Changing a nanobody against the exodeoxyribonuclease 7 small subunit

The target was the exodeoxyribonuclease 7 small subunit from Lysinibacillus sphaericus.

Target sequence: MTEKQQTFAEAMTALEEIVRQLEQGDVPLENAIDLYKQGMELSKFCHSKLQHAEEQLVSIVQETGETTAFDPLKGEN

Starting nanobody, numbered sequentially rather than by an antibody scheme: QVQLVESGGGLVQPGGSLRLSCAASGFNLSYRAMIWVRQAPGKGPEWIAYILGDAIIDRDDSTKGRFTISRDNAKNTLYLQMTSLKPEDTALYYCARAYVTYDDYDYRGPGTQVTVSS

Backbone model:
């Protein structure tokens, strides 16, 4: 599947803009709530991307003796 | 009622320029993420760019640097300035009110056709 991957950098750009708008204090309450919700989702996305990368690194180290042993950058993974 | 209405499409020669407009009503586009999307026959949608406040996020490398998203808050209108048009840019272009967390939207317009041909 050609998936739409929101990159970590893109998510950070959107998150920074949301924070900037909320800090200015001129956003109507209902729009501020929506921005806050989207900011929370972006923050979760960023944490998820970092956690997934960490888990893959740990998995590779722990499975050094398996069929995909210390060759994590090779092939199909 | 949320409504989005695109205009400005048409036939243009390769290398040409075109400016698309998207008039929004029923909400204030300055507080929402807005996107331009294009779809050619037989292909899936291609997410061109988002704008949220002052942040612009380009999604499509093939249009990056040639297409510029912008807005006019006073007119509640979104724009897509297209330059250096190529035949592969031929598609139905529509604007949408977006979710920045994923390439998705809750409302779109009917679209405006852009055809790039000699």
């Amino acid at each position: 599947m050609t998936e739409k991957q929101q990159t970590f950098a893109e998510a950070m750009t959107a998150l920074e803009e949301i924070v900037r708008q909320l800090e200015q204090g001129d956003v109507p309450l209902e729009n501020a709530i929506d921005l806050y919700k989207q900011g929370m989702e972006l923050s979760k996305f960023c944490h998820s991307k970092l956690q997934h990368a960490e888990e893959q690194l740990v998995s590779i180290v722990q499975e050094t003796g398996e069929t995909t042993a210390f060759d994590p950058l090779k092939g199909e993974n | 009622q949320v409504q989005l209405v695109e205009s400005g499409g048409g036939l243009v020669q390769p290398g040409g320029s075109l400016r698309l407009s998207c008039a929004a009503s029923g909400f204030n586009l300055s507080y929402r993420a807005m996107i331009w999307v294009r779809q050619a026959p037989g292909k899936g949608p291609e997410w061109i760019a988002y704008i949220l406040g002052d942040a612009i996020i380009d999604r499509d490398d093939s249009t990056k640097g040639r297409f510029t998203i912008s807005r006019d808050n006073a007119k509640n209108t979104l724009y897509l300035q297209m330059t250096s048009l190529k035949p592969e840019d031929t598609a139905l272009y529509y604007c949408a009110r977006a979710y920045v967390t994923y390439d998705d939207y809750d409302y779109r317009g009917p679209g405006t056709q852009v055809t790039v041909s000699s």

All structures and outcomes described here were computed, and none was measured in an experiment.

The first variant combined Ala33Tyr, Ile57Phe and Thr101Ile. In the binder, Ala33 of CDR1 had no stable partner, Ile57 of CDR2 touched target Glu10, and Thr101 of CDR3 touched target Glu41. Predicted binding was greatly improved, and this became the parent, the design on which further changes were made. In a shifted pose, Tyr33 made a backbone hydrogen bond to target Gln38, Phe57 covered target Glu10, Thr13 and Ala14, and Ile101 added target Phe45 and a backbone bond with target Lys4. Larger side chains probably covered the helices better, though no single change could be credited.

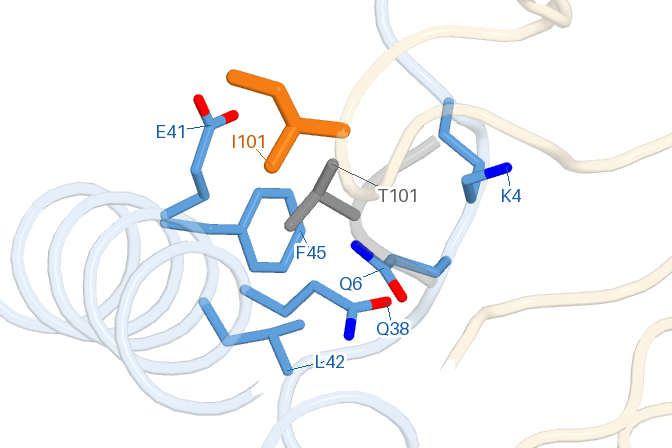
Thr101Ile near target Lys4, Glu41 and Phe45, with the old side chain gray, the new one orange and target residues blue. Throughout, dashed lines are the polar contacts of just the one model drawn; the text goes by what most predictions agree on, which may be fewer bonds.

Asn28Asp and Ala55Val altered binder residues that only grazed the target, the former at Asn31 and the latter at Thr13 and Glu17. The variant ranked far worse. Asp28 remained peripheral, while Val55 pressed against target Thr13 and Glu17, and binder Tyr31 and Tyr33 lost their bonds to target Gln38. Valine may have displaced the loops, or the added negative charge may have suited this acidic target poorly.

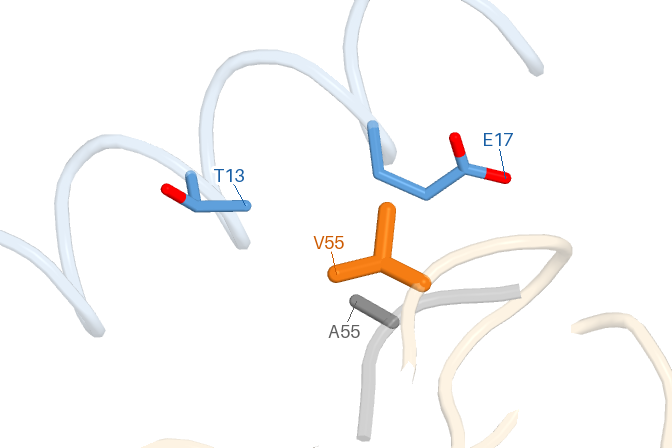
Ala55Val beside target Thr13 and Glu17.

Next came Ser30Tyr, Ala55Asp and Phe57His. The serine's backbone had bonded to target Gln21, the alanine had skimmed the helix, and the phenylalanine had covered target Glu10, Thr13 and Ala14. Predicted binding was sharply reduced. Tyr30 hydrogen-bonded to target Arg20, and both Asp55 and His57 to target Thr13. These bonds perhaps could not repay the lost aromatic packing and the placement of an acid beside target Glu17.

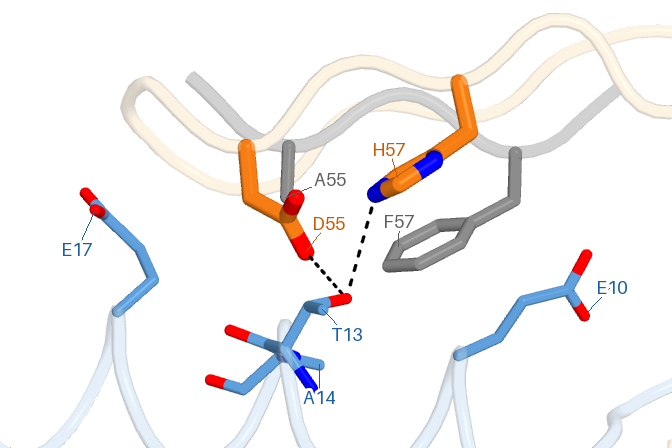
Ala55Asp and Phe57His with target Glu10, Thr13, Ala14 and Glu17.

Tyr50Glu replaced a CDR2 residue that lay against target Lys4 and hydrogen-bonded to it. This variant was expected to be a stronger binder and became the parent. Glu50 formed a salt bridge with the lysine, suggesting that a full negative charge suited this spot on the target's N-terminal tail better than a neutral hydroxyl.

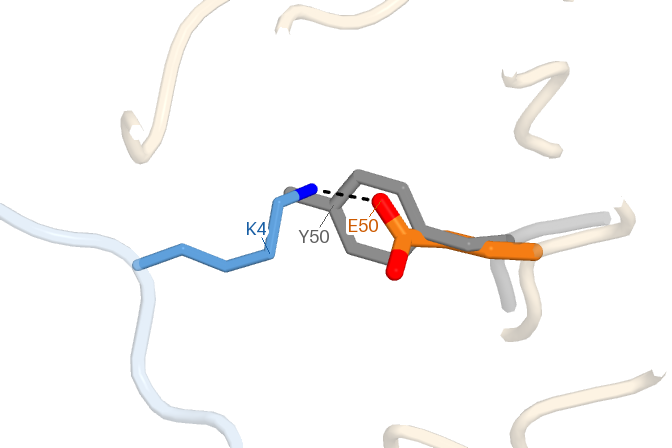
Tyr50Glu beside target Lys4.

Asp54Lys was paired with Phe57Val. The aspartate had formed a salt bridge with target Arg20 while sitting near target Glu17, and the ring had spanned the neighboring helical surface. The pair was predicted to impair binding. Lys54 touched both charged residues but now faced a like charge in the arginine, and Val57 reached only target Glu10. Either the reversed charge or the smaller footprint could have been responsible.

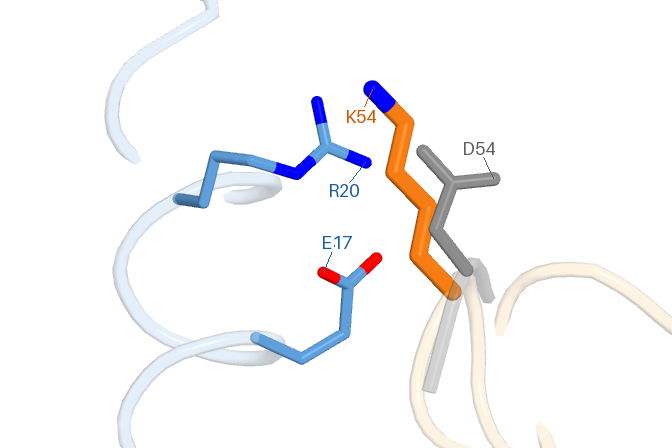
Asp54Lys with target Glu17 and Arg20.

In CDR3, Tyr99Leu accompanied the reversion Ile101Thr. The tyrosine had touched target Met1, and the isoleucine target Glu41, Leu42 and Phe45. The variant ranked slightly better and became the parent. Leu99 kept the methionine contact, Thr101 packed only against target Glu41, and both retained backbone bonds to target Lys4. Binder Val100 gained such a bond too, so a closer fit to the tail may have offset the lost helix contacts.

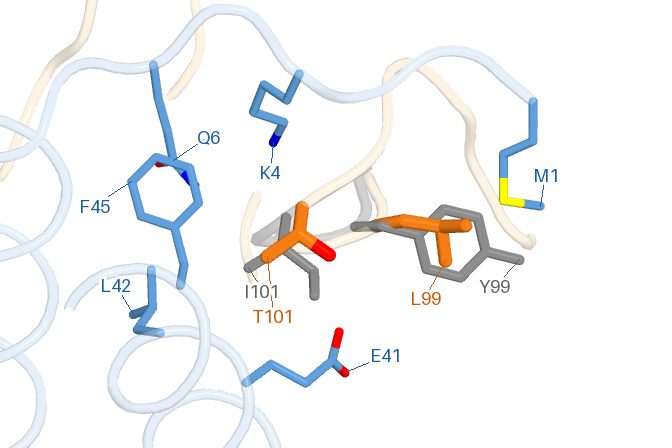
Ile101Thr and Tyr99Leu with target Met1, Lys4, Glu41, Leu42 and Phe45.

Glu50Tyr, Val100Thr and Asp104Glu were tried together. The glutamate had paired with target Lys4, the valine had nestled against target Gln38, Glu41 and Leu42, and the aspartate had touched target Met1. The result was expected to be a much weaker binder. Tyr50 and Glu104 found no lasting contact, and Thr100 only brushed the helix. Losing the salt bridge and putting a hydroxyl at a packing site were both plausible causes.

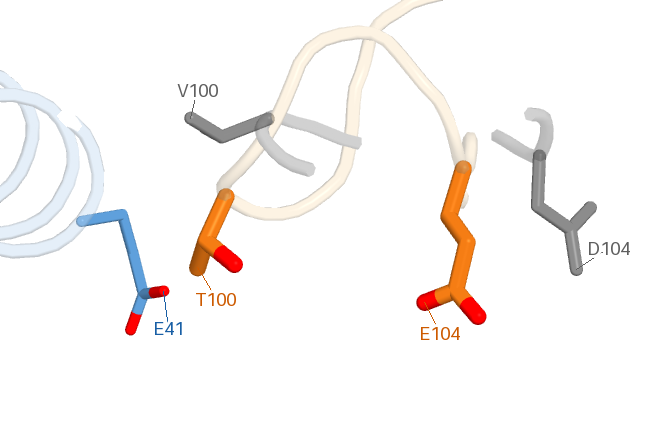
Val100Thr and Asp104Glu with target Glu41, the old binder overlaid on the new pose.

Val100Tyr and Tyr102Gly changed that same helix-facing valine and a tyrosine resting on target Met1 and Glu3. Predicted binding was greatly reduced. Tyr100 held only target Glu41, Gly102 scarcely met the tail, and binder Arg32 lost its salt bridge to target Asp34. The ring was possibly too large for the valine's site, while glycine removed packing and may have loosened the loop.

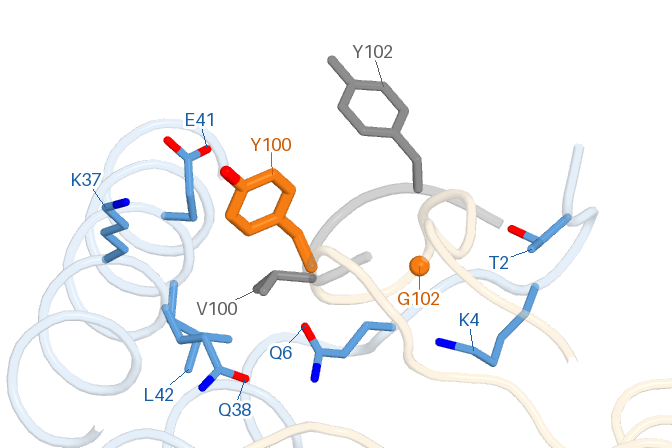
Val100Tyr and Tyr102Gly near target Thr2, Lys4, Gln38, Glu41 and Leu42.

Tyr33Ala, Glu50Tyr and Phe57Ile restored starting residues at positions that contacted target Gln38, Lys4 and the patch around Thr13, respectively. This variant ranked far worse. Ala33 hardly reached the glutamine, Tyr50 had no consistent partner, and Ile57 fell short of target Ala14. Thinner packing and the missing charge pair could each have contributed.

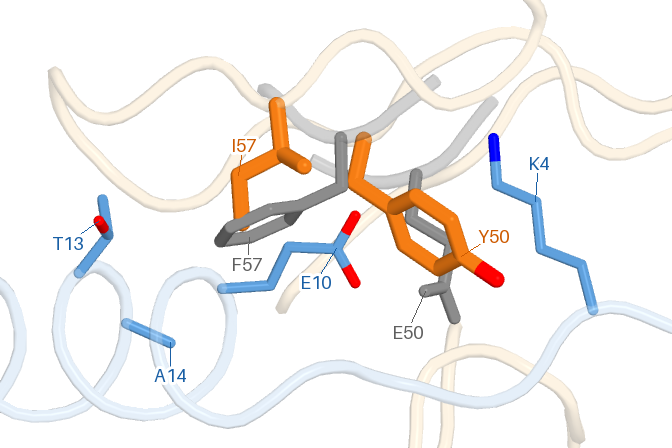
Phe57Ile and Glu50Tyr with target Lys4, Glu10, Thr13 and Ala14.

Glu50Tyr was then made alone, exchanging the partner of target Lys4. It was predicted to impair binding severely. Tyr50 made no stable contact, and the salt bridges from binder Arg32 to target Asp34 and binder Asp54 to target Arg20 also disappeared. Glu50 therefore seemed to steady the wider interface, and its removal might alone have explained the earlier combinations containing this change.

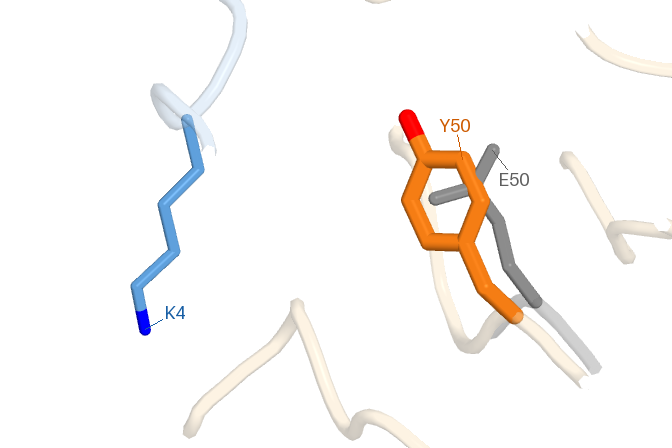
Glu50Tyr beside target Lys4.

Another variant carried Gly53Asn, Ala55Tyr and Asp103Met. The glycine had lightly touched target Glu17 and Gln21, the alanine had rested on target Glu17, and the aspartate had bonded backbone to backbone with target Thr2. It ranked far worse. No reliable pose emerged, so contacts could not explain the result, although crowding at the small CDR2 positions was one possibility.

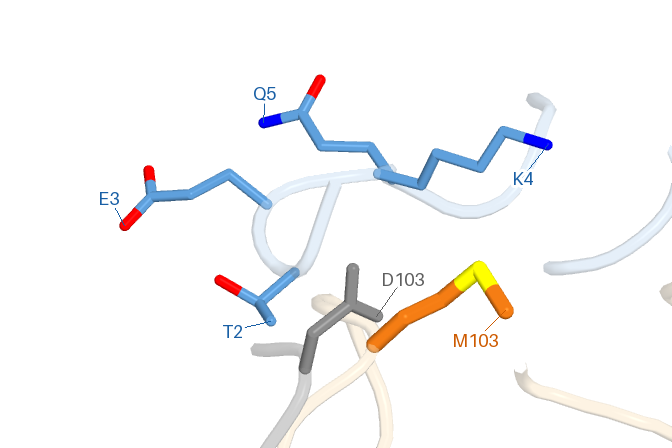
Asp103Met with target Thr2, Glu3, Lys4 and Gln5.

Ser30Leu changed the CDR1 residue whose backbone bonded to target Gln21. Predicted binding was essentially unchanged, and the parent was kept. Leu30 leaned on the same glutamine, apparently trading a hydrogen bond for packing of similar value.

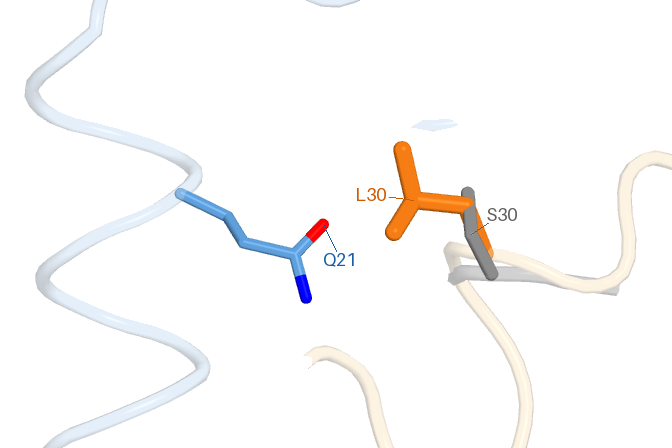
Ser30Leu beside target Gln21.

Leu52Ile, Val100Tyr and Asp104Glu followed. The leucine had contacted target Ala14 and Ile18, the valine target Gln38, Glu41 and Leu42, and the aspartate target Met1. The variant was expected to be a weaker binder. Ile52 kept only the alanine, Glu104 lost contact, and Tyr100 lay against target Asp34, Lys37 and Gln38. Binder Glu50 also lost its salt bridge, perhaps because accommodating the ring disturbed the grip on the tail.

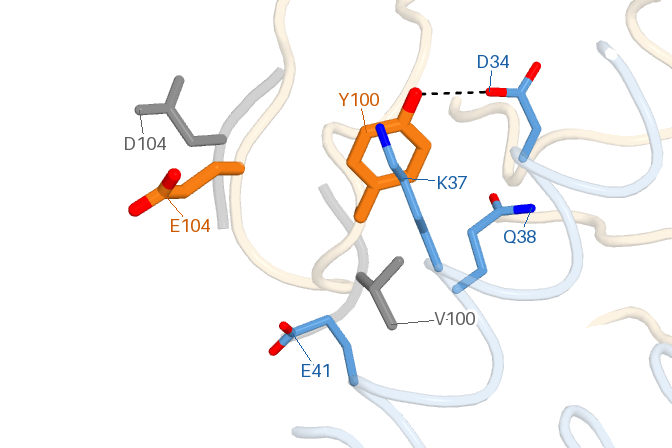
Val100Tyr and Asp104Glu with target Asp34, Lys37, Gln38 and Glu41, the old binder overlaid on the new pose.

Arg32His replaced the CDR1 arginine that formed a salt bridge with target Asp34. Predicted binding was slightly reduced. His32 still touched the aspartate but made no salt bridge, as suits a shorter, mostly neutral side chain. This charge pair appeared helpful but less important than the one at binder position 50.

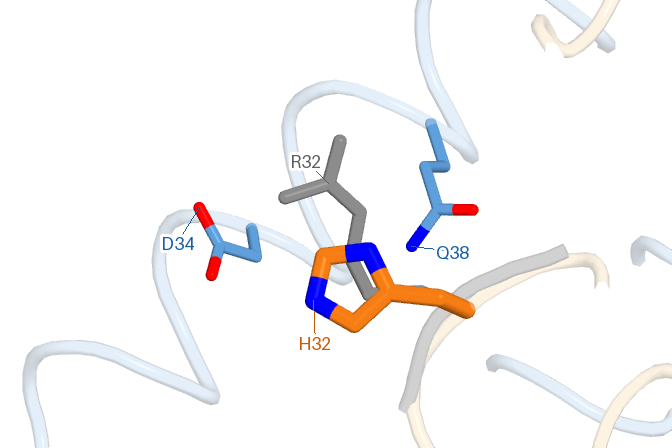
Arg32His with target Asp34 and Gln38.

Phe57Asn exchanged the ring lying across target Glu10, Thr13 and Ala14 for a small amide. The variant ranked far worse. It could not be placed on the target with confidence, leaving its contacts unknown, but this isolated change suggested that the helix favored a broad nonpolar surface here.

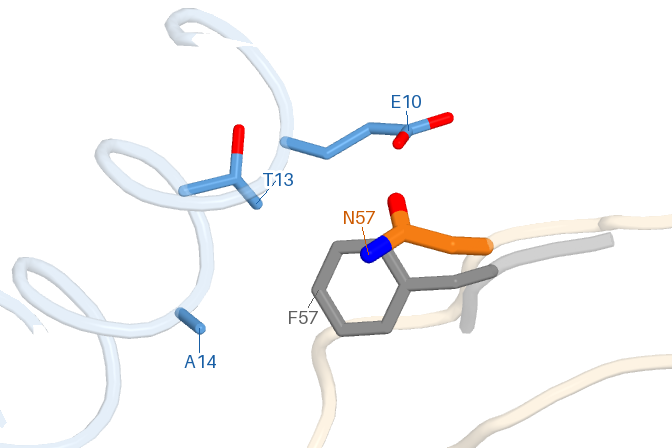
Phe57Asn with target Glu10, Thr13 and Ala14.

Asn28Ser and Leu52Ile altered a residue at the edge of target Asn31 and another touching target Ala14 and Ile18. Predicted binding was about the same, so the parent stayed. Ser28 remained marginal, and Ile52 again kept only target Ala14. This apparent tolerance pointed toward the CDR3 changes as the cause of the earlier decline involving Leu52Ile.

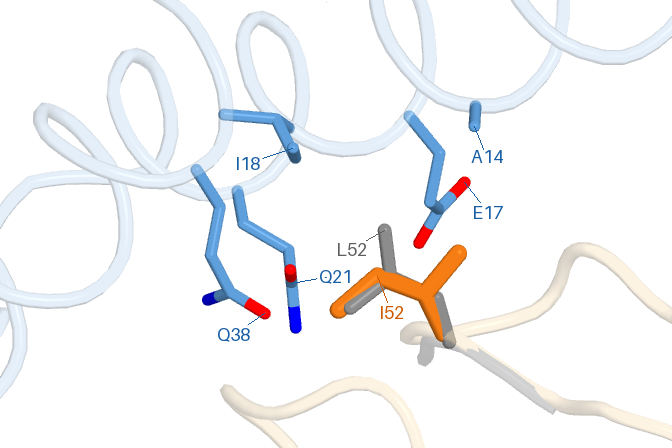
Leu52Ile near target Ala14, Glu17 and Ile18.

Asp103Phe and Asp104Glu changed the CDR3 aspartates that met target Thr2 and Met1, respectively. They were predicted to impair binding greatly. Phe103 lay against target Lys4 and Gln5 without the backbone bond to target Thr2, Glu104 had no regular partner, and binder Glu50 lost its salt bridge. The changes may have pulled the tail out of register.

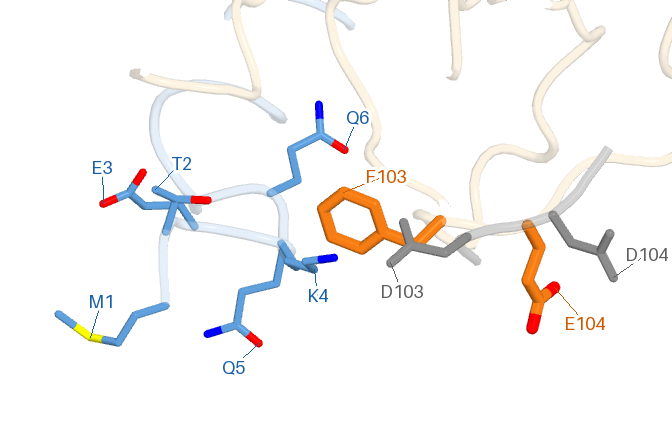
Asp103Phe and Asp104Glu with target Met1 through Gln6.

Ala55Tyr, Thr101Lys and Asp103Tyr replaced residues resting on target Glu17, Glu41 and Thr2, respectively. The variant was expected to be a far weaker binder. Its pose was too uncertain to show whether Lys101 could pair with target Glu41. Added bulk at binder positions 55 and 103 was again a possible cause.

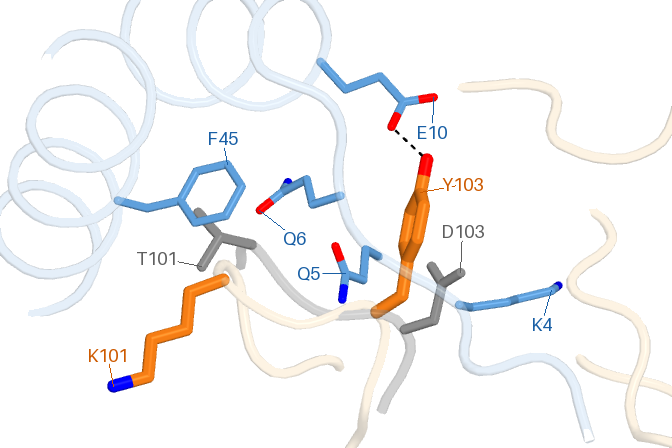
Asp103Tyr and Thr101Lys with target Lys4, Gln5, Gln6, Glu10 and Phe45, the old binder overlaid on the new pose.

The best design overall was the sixth variant, which carried Ala33Tyr, Tyr50Glu, Ile57Phe and Tyr99Leu. It ranked far better than the starting nanobody, and its interface was predicted with confidence.

Final sequence: QVQLVESGGGLVQPGGSLRLSCAASGFNLSYRYMIWVRQAPGKGPEWIAEILGDAIFDRDDSTKGRFTISRDNAKNTLYLQMTSLKPEDTALYYCARALVTYDDYDYRGPGTQVTVSS

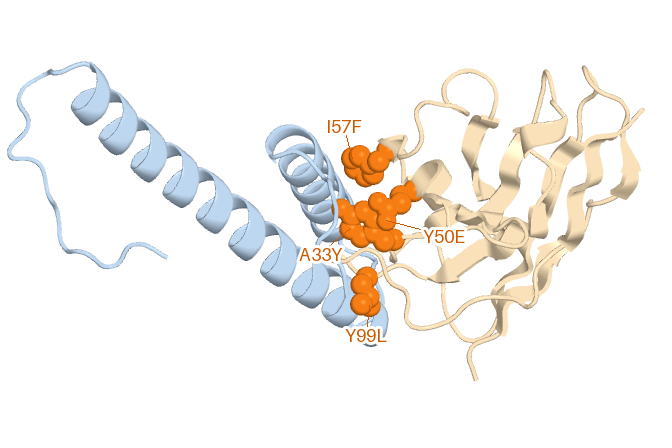
The final complex, with the target pale blue, the binder pale orange and side chains that differ from the start as orange spheres.

The predictions favored a binder that held both the target's tail and its helices. The clearest preferences were glutamate at binder position 50, paired with target Lys4, and phenylalanine at 57, across target Glu10, Thr13 and Ala14. In CDR3, they favored a compact, nonpolar Val100 and a backbone able to bond along the tail, with Tyr102, Asp103 and Asp104 retained, although this evidence came from combined changes. Binder Arg32 helped modestly opposite target Asp34. Binder Asp54 opposite target Arg20, and Tyr31 and Tyr33 by target Gln38, belonged to the favored interface but were never tested alone.

Leucine at binder position 30 and isoleucine at 52 appeared tolerated. The predictions argued against tyrosine at 50, smaller or polar residues at 57, and combinations that enlarged Ala55, Val100 or Asp103, even when those created new contacts.